# Refining a minibinder against a glutaredoxin-like protein

The surface this binder covers combines a helix near the target's C-terminus with nearby loops from its N-terminal half. It offers hydrophobic side chains bordered by charged ones. The target is a glutaredoxin-like protein from Glomeromycetes fungi, and the binder is a helical miniprotein of 87 residues.

Target sequence: MSTPSMRRILLTLFTSKSCSLCVDAKNVIGHIPFDFEQKDVKAPENLNWFEMYKYDIPVLHLNDQFILKHRIEQDELEKILRKFKETGIVDQKK

Starting binder: PSRAEILREIRYLQREIRENQMYIEAWRRKRRLARQLEQQFQHDEQQRDAARRFSSWVTLMLELNEDRQADLLAMLREARAALRALA

Computed backbone of the complex, before any changes:
Amino acid sequence: MSTPSMRRILLTLFTSKSCSLCVDAKNVIGHIPFDFEQKDVKAPENLNWFEMYKYDIPVLHLNDQFILKHRIEQDELEKILRKFKETGIVDQKK
Amino acid sequence: PSRAEILREIRYLQREIRENQMYIEAWRRKRRLARQLEQQFQHDEQQRDAARRFSSWVTLMLELNEDRQADLLAMLREARAALRALA
């Protein structure tokens, strides 16, 4: 990866209604100092994301890159965000 | 870009800078609270660890807001330079 970008951080949470892990993920994310969006994978416009992630929700992307799925823990998100802040590298978990 | 487009960008950046400064001040207050909680709970392993996790998160959020502020200020300086170049 090249020089870290300090301009913007975008978190995208892929979620569905009636998803307790998704509620837990939102509680971890809380009030964040950067852009946060949610995509309902069951919405008709998101069929591609439903097919990709239907068994993995909630899924979290950092700047359109996959980072976390399922049980989203604060300490893991913090490590990824800190590494990105320091290096510009998005630490994608498998 | 036109003069009008640059002026709209400047106004947008000024609003974002003011809003982000409010968040920085709020996170600074939370950081002070987090430090007090670490001291208060230093003798209870479970509560101490929770206070440390809170402190670590708050510190990261503050640093990210401060980084965003630096970016916004740099963008504002560039927009103002572009406006001057049109004159």

Every structure and outcome here is computed, and no affinity has been measured. Each trial mutates the best design so far, called the incumbent, and is compared with it.

At the start, the binder's second helix forms the interface. Its Trp57 and Leu60 lie against the target helix around Glu78 and Leu81, while its Leu64 meets target Ile9, Phe34 and Lys85. Binder Glu63 and Asp67 form salt bridges with target Arg82 and Lys85, respectively.

## Trial 1: L64V, D67E and R68K

Binding after L64V, D67E and R68K is predicted to be weaker. All three sit on the second helix. Valine shortens the leucine that reaches target Ile9, Phe34 and Lys85, glutamate lengthens the partner of Lys85, and lysine keeps a positive charge near target Arg8. The variant cannot be placed reliably on the target, so its contacts are unknown. Lost hydrophobic reach is a plausible cause, but no mutation is tested separately.

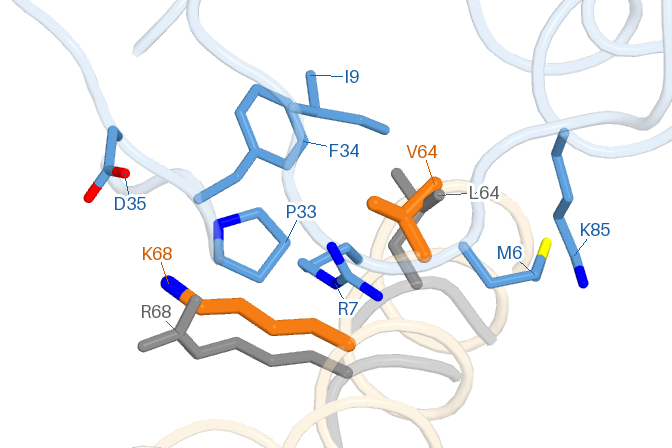
L64V and R68K on the earlier design's pose near target Ile9, Phe34 and Lys85, with old side chains in gray, new ones in orange and target residues in blue. These views use one predicted model apiece and draw its polar contacts as dashes; only those that persist from model to model count as bonds in the text.

## Trial 2: D67T and A74R

The mutant carrying D67T and A74R should bind less avidly than the incumbent. Threonine removes the charge that pairs with target Lys85, and arginine adds a long cation at a second-helix position with no steady contact. The binding mode becomes uncertain, and this pair alone cannot show which change is responsible.

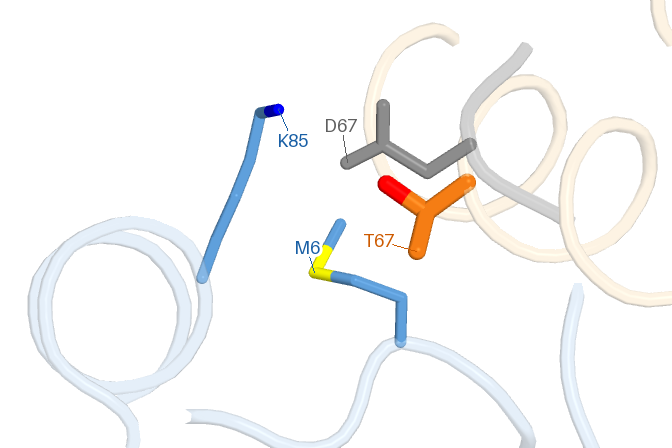
D67T laid onto the earlier design's pose, with target Met6 and Lys85.

## Trial 3: D67T

The predicted effect of D67T alone is detrimental. Again no dependable pose emerges, so A74R is not needed to produce a setback. A reasonable inference is that the starting interface relies on the salt bridge from binder Asp67 to target Lys85, which neutral threonine cannot make.

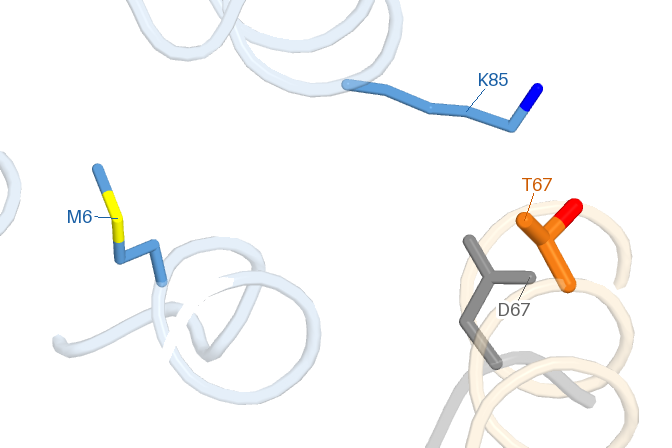
D67T beside target Met6 and Lys85.

## Trial 4: R53K, L60A and N65Q

If R53K, L60A and N65Q are introduced, binding is expected to weaken. On the second helix, Arg53 has a backbone hydrogen bond with target Gln74, Leu60 rests against target Glu78, Leu81 and Arg82, and Asn65 touches target Pro33. The variant has no well-defined placement. Trimming leucine to alanine removes the most nonpolar surface, making L60A a suspect, though an unproven one.

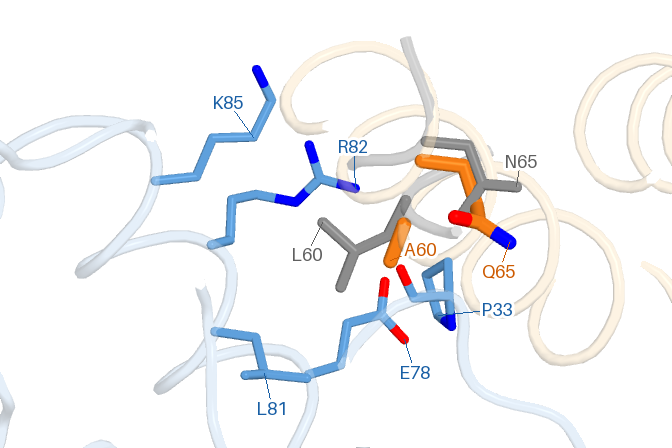
L60A and N65Q laid onto the earlier design's pose, with target Pro33, Glu78, Leu81 and Arg82.

## Trial 5: S56P, D71E and R84K

The variant with S56P, D71E and R84K is predicted to engage the target less strongly than the incumbent. Along the second helix, Ser56 hydrogen-bonds to target Glu78, Asp71 grazes target Met6 and Arg7, and Arg84 has no regular partner. Proline lacks serine's hydroxyl and tends to disrupt helices, which might explain why the pose becomes unreliable, although the two conservative changes could contribute.

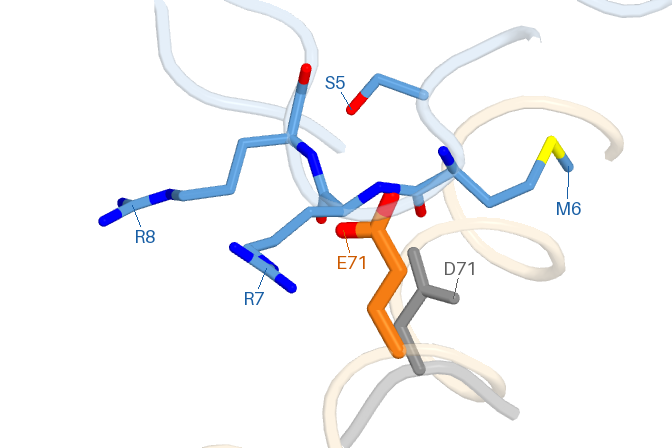
D71E laid onto the earlier design's pose, with target Ser5, Met6, Arg7 and Arg8.

## Trial 6: N65H

Modelled binding after N65H is about the same. Histidine keeps this second-helix position against target Pro33, and its ring also reaches Ile32. Elsewhere, binder Tyr23 gains contact with target His31, while binder Glu63 loses contact with target Lys85. These changes may offset each other. The mutation is not retained.

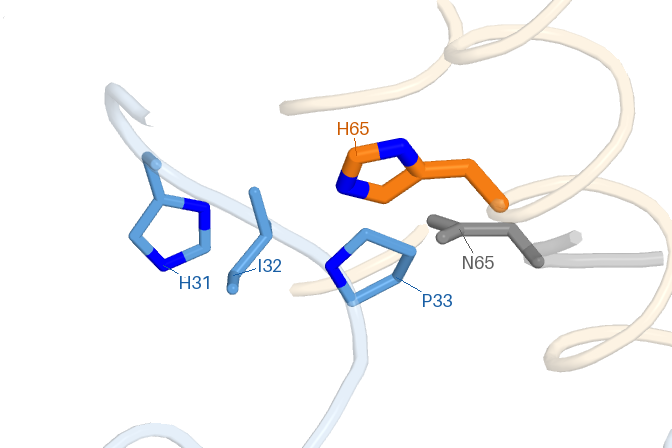
N65H beside target His31, Ile32 and Pro33.

## Trial 7: E78A

The E78A mutant should bind about as well as the incumbent. This is the binder's own Glu78, late in its second helix, and neither it nor alanine makes steady contact with the target. Binder Trp27 settles against target His31 with no evident benefit. The starting design stays.

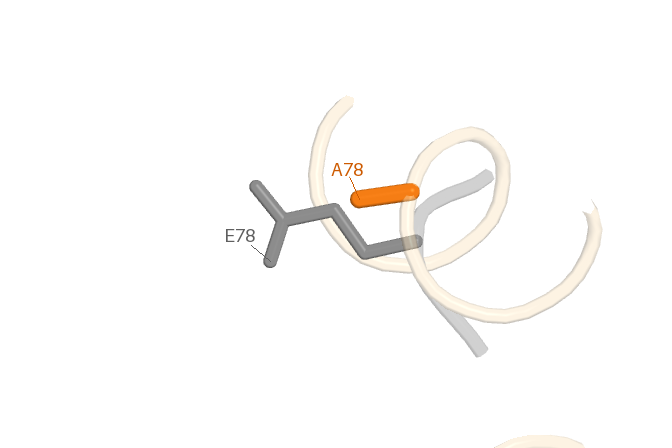
E78A, with no target residue close enough to be drawn.

## Trial 8: W27Y

The computed effect of W27Y on binding is unfavorable. Trp27, on the first helix, only brushes target His31, yet with the smaller, more polar tyrosine the complex cannot be modelled with confidence. So slight a contact does not readily explain the result.

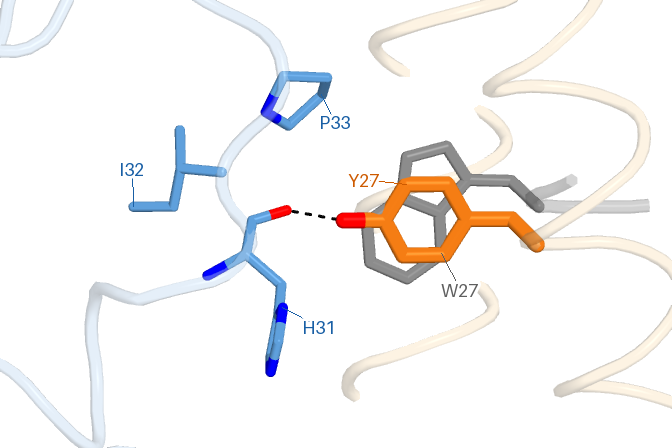
W27Y near target His31, Ile32 and Pro33.

## Trial 9: Y23K, T59Q and M75N

With Y23K, T59Q and M75N introduced, binding is predicted to improve greatly. Lysine replaces an aromatic on the first helix, and two polar amides enter the second. None of these positions contacts the target steadily before or after. Elsewhere, binder Trp27 and Met61 gain contacts with target His31 and Ile32, respectively, and binder Leu64 loses target Lys85. The contacts do not account for such a large gain, and no single mutation can take credit. All three enter the new incumbent.

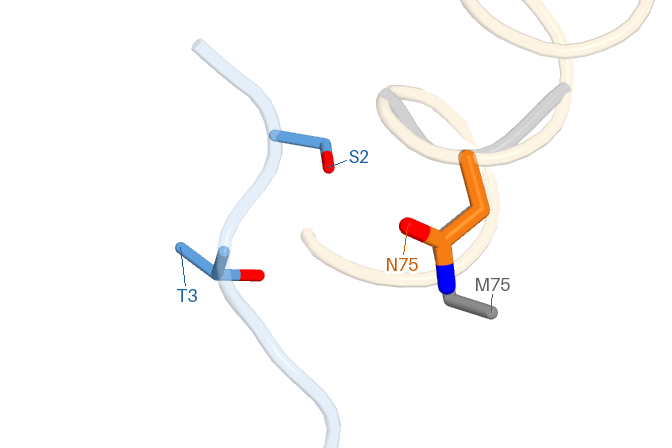
M75N near target Ser2 and Thr3, with the old binder laid onto the new pose.

## Trial 10: D67S, R68Y and N75M

The variant with D67S, R68Y and N75M is expected to engage the target far less strongly. Serine gives up the salt bridge to target Lys85, tyrosine replaces an arginine that skims target Pro33, and methionine returns to a position without steady contacts. No trustworthy pose results. Losing the charge at position 67 echoes trial 3, but either companion could also matter. The incumbent stands.

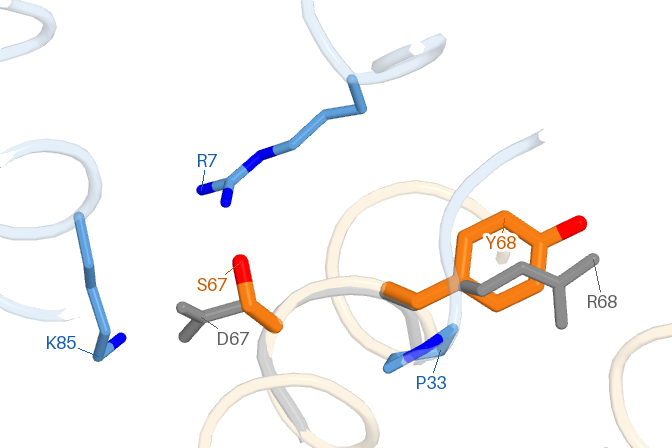
R68Y and D67S laid onto the earlier design's pose, with target Arg7, Pro33 and Lys85.

## Trial 11: A26F and R68Y

Binding after A26F and R68Y is predicted to be stronger. On the first helix, Ala26 has no steady contact, whereas phenylalanine reaches target Pro33 and Phe34, good partners for a nonpolar ring. On the second, Tyr68 lies against target Met6 and Arg8. An uncharged aromatic probably suits this arginine-bearing loop better than another cation does.

The pose shifts as well. Binder Lys23 now touches target Phe34 and Asp35 and forms a salt bridge with the latter. Binder Trp27 leaves target His31, and binder Ser56 loses hydrogen bonds with target Arg82. Both mutations are carried forward, their separate shares unresolved. R68Y also appears in trial 10, a reminder that a mutation should not be judged by its group's result.

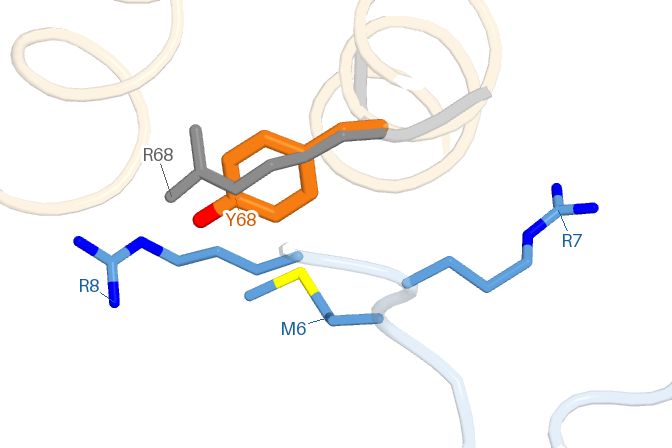
R68Y with target Met6, Arg7 and Arg8, the old binder laid onto the new pose.

## Trial 12: K23Y, D49E and N75M

The mutant carrying K23Y, D49E and N75M should bind far less avidly than the incumbent. Tyr23 still meets target Phe34 but cannot keep the salt bridge to Asp35. Asn75 now rests against target Met6, whereas methionine there only grazes target Ser2 and Thr3. Binder Asp71 and Leu72 lose Met6 too, and Asp71 also loses target Ser5. Position 49 stays out of contact. The two reversions thus appear to loosen separate parts of the interface, though their costs cannot be apportioned.

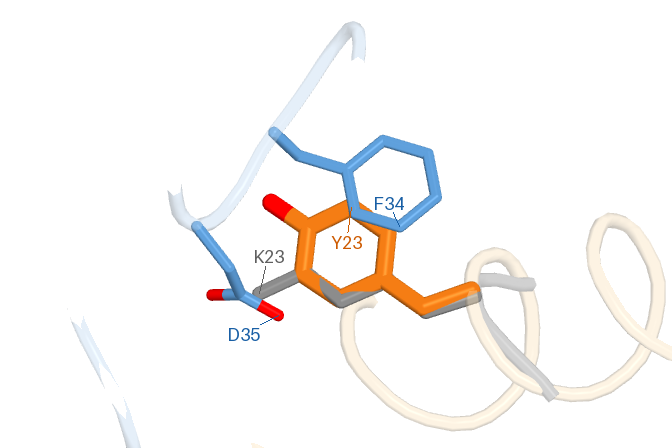
K23Y beside target Phe34 and Asp35.

## Trial 13: F26V

The predicted effect of F26V is strongly detrimental. Valine loses the ring's contacts with target Pro33 and Phe34. Binder Lys23 loses its close fit against target Asp35, and binder Trp57 its hydrogen bond to the backbone of target Ile29. New contacts elsewhere, including with target Ile32, do not compensate. This single change shows that Phe26 matters in the model, probably because a short side chain cannot span the gap.

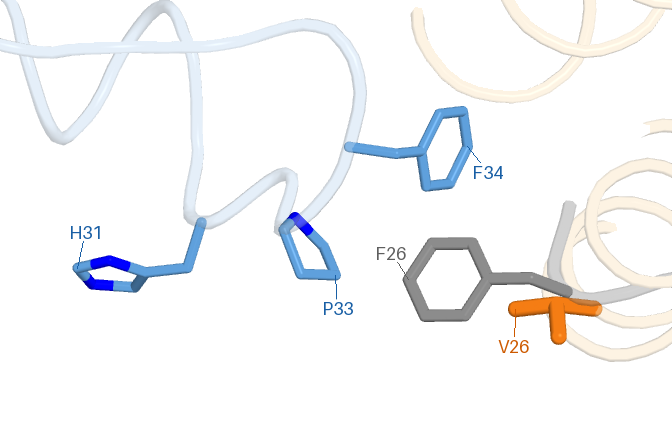
F26V near target His31, Pro33 and Phe34.

## Trial 14: K23R and S56Q

If K23R and S56Q are introduced, binding is expected to weaken sharply. Arg23 keeps lysine's contacts, including the salt bridge to target Asp35, and adds a hydrogen bond to the backbone of target Phe34. Gln56 loses serine's hydrogen bond to target Glu78, making only glancing contact with it and Arg82. Binder Trp57 and Asp71 also lose hydrogen bonds, with target Glu78 and Arg7 respectively. The longer glutamine may fit poorly between the helices, but arginine is not cleared of blame.

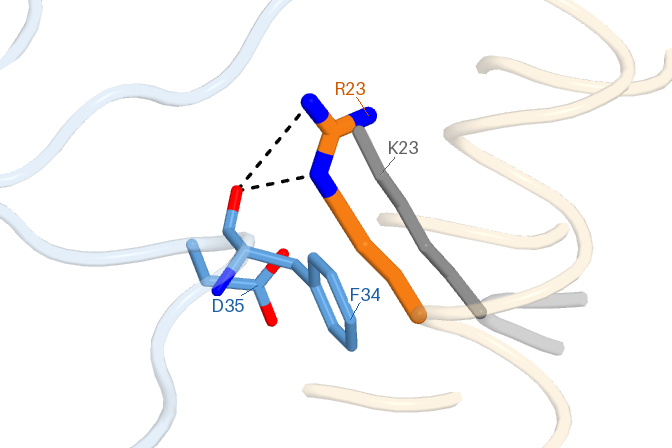
K23R beside target Phe34 and Asp35.

## Trial 15: L13W and L60F

The variant with L13W and L60F is predicted to engage the target much less strongly. Leu13, on the first helix, makes only faint contact with target Met6, while Leu60 sits against target Glu78, Leu81 and Arg82. With both enlarged, the placement becomes uncertain. Together with trial 4, this suggests that leucine is a good size for position 60, although neither trial isolates it.

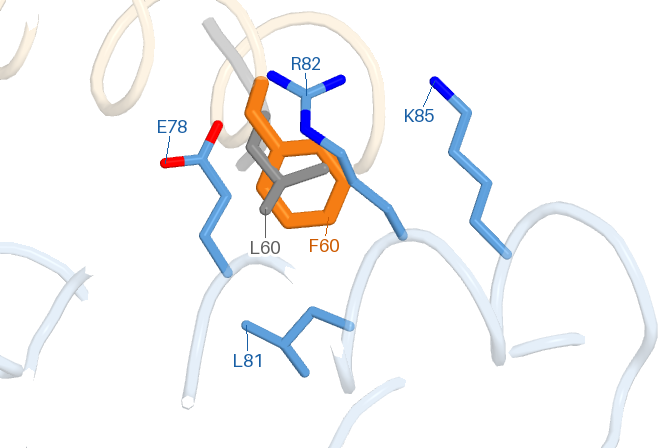
L60F with target Glu78, Leu81, Arg82 and Lys85.

## Trial 16: Y12F and D67E

Modelled binding after Y12F and D67E is much weaker. Position 12, on the first helix, makes no steady contact with or without its hydroxyl. In the incumbent, Asp67 forms salt bridges with both target Arg7 and Lys85. Glutamate still touches both but bridges only to Lys85, and binder Asp71 loses target Ser5. The extra length may be awkward here, or Y12F may act indirectly; the contacts do not settle it.

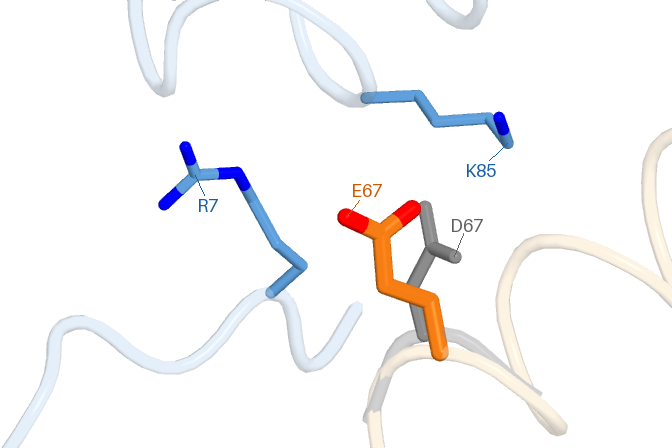
D67E beside target Arg7 and Lys85.

## Trial 17: D67T

The D67T mutant should bind more avidly than the incumbent. Threonine keeps contact with target Arg7 and Lys85 while giving up both salt bridges. Binder Glu63 now forms a salt bridge with Lys85 in place of simply resting against it. The mutation is retained.

The same mutation is unfavorable in trial 3. One interpretation is that the broader interface no longer needs a charge here, and that a compact side chain fits while Glu63 takes over the pairing. It also makes the lost salt bridge an insufficient explanation for trial 16.

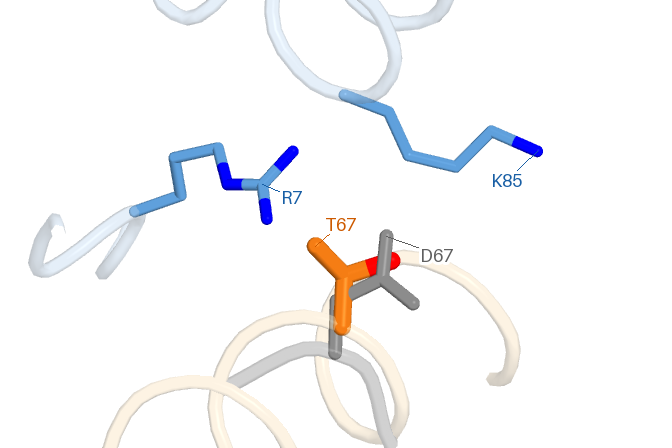
D67T beside target Arg7 and Lys85.

## What the target wants

The best design overall comes from trial 17 and carries Y23K, A26F, T59Q, D67T, R68Y and M75N. It is predicted to bind far better than the start, with a confidently modelled interface.

Final binder: PSRAEILREIRYLQREIRENQMKIEFWRRKRRLARQLEQQFQHDEQQRDAARRFSSWVQLMLELNETYQADLLANLREARAALRALA

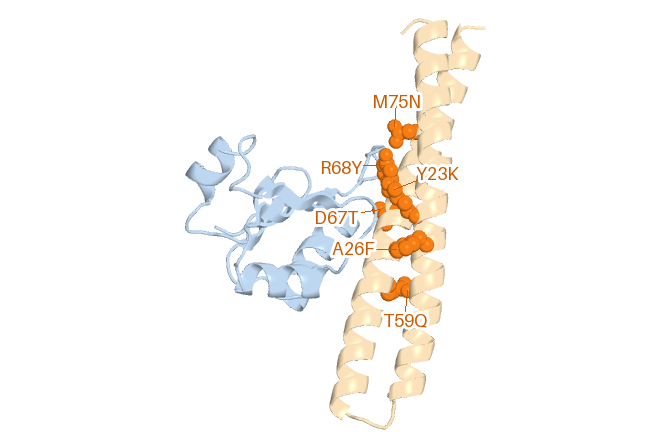
The final complex, with the target in pale blue, the binder in pale orange and side chains that differ from the start as orange spheres.

The predictions favor a hydrophobic core on the binder's second helix, with Trp57, Leu60 and Leu64 around target Leu81, reaching also to target Ile29, Leu77 and Ile9. Polar partners border it: small Ser56 for target Glu78, and acidic Glu63 for target Lys85.

On the first helix, they favor aromatics against the target's Ile32 to Phe34 loop, with the clearest evidence for Phe26 and support for keeping Trp27. Lys23 supplies a positive charge for target Asp35. Along the target's Pro4 to Arg8 stretch, the favored design uses aromatic Tyr68, acidic Asp71, nonpolar Leu72 and polar Asn75, with compact Thr67 beside target Arg7 and Lys85.

The predictions argue against shrinking Phe26, replacing Trp27 with tyrosine in the starting design, or removing the charge at position 67 before the wider interface is in place. More tentatively, because these changes come in groups, they disfavor resizing Leu60 or Leu64, proline or glutamine at 56, glutamate at 67, and restoring Tyr23 or Met75.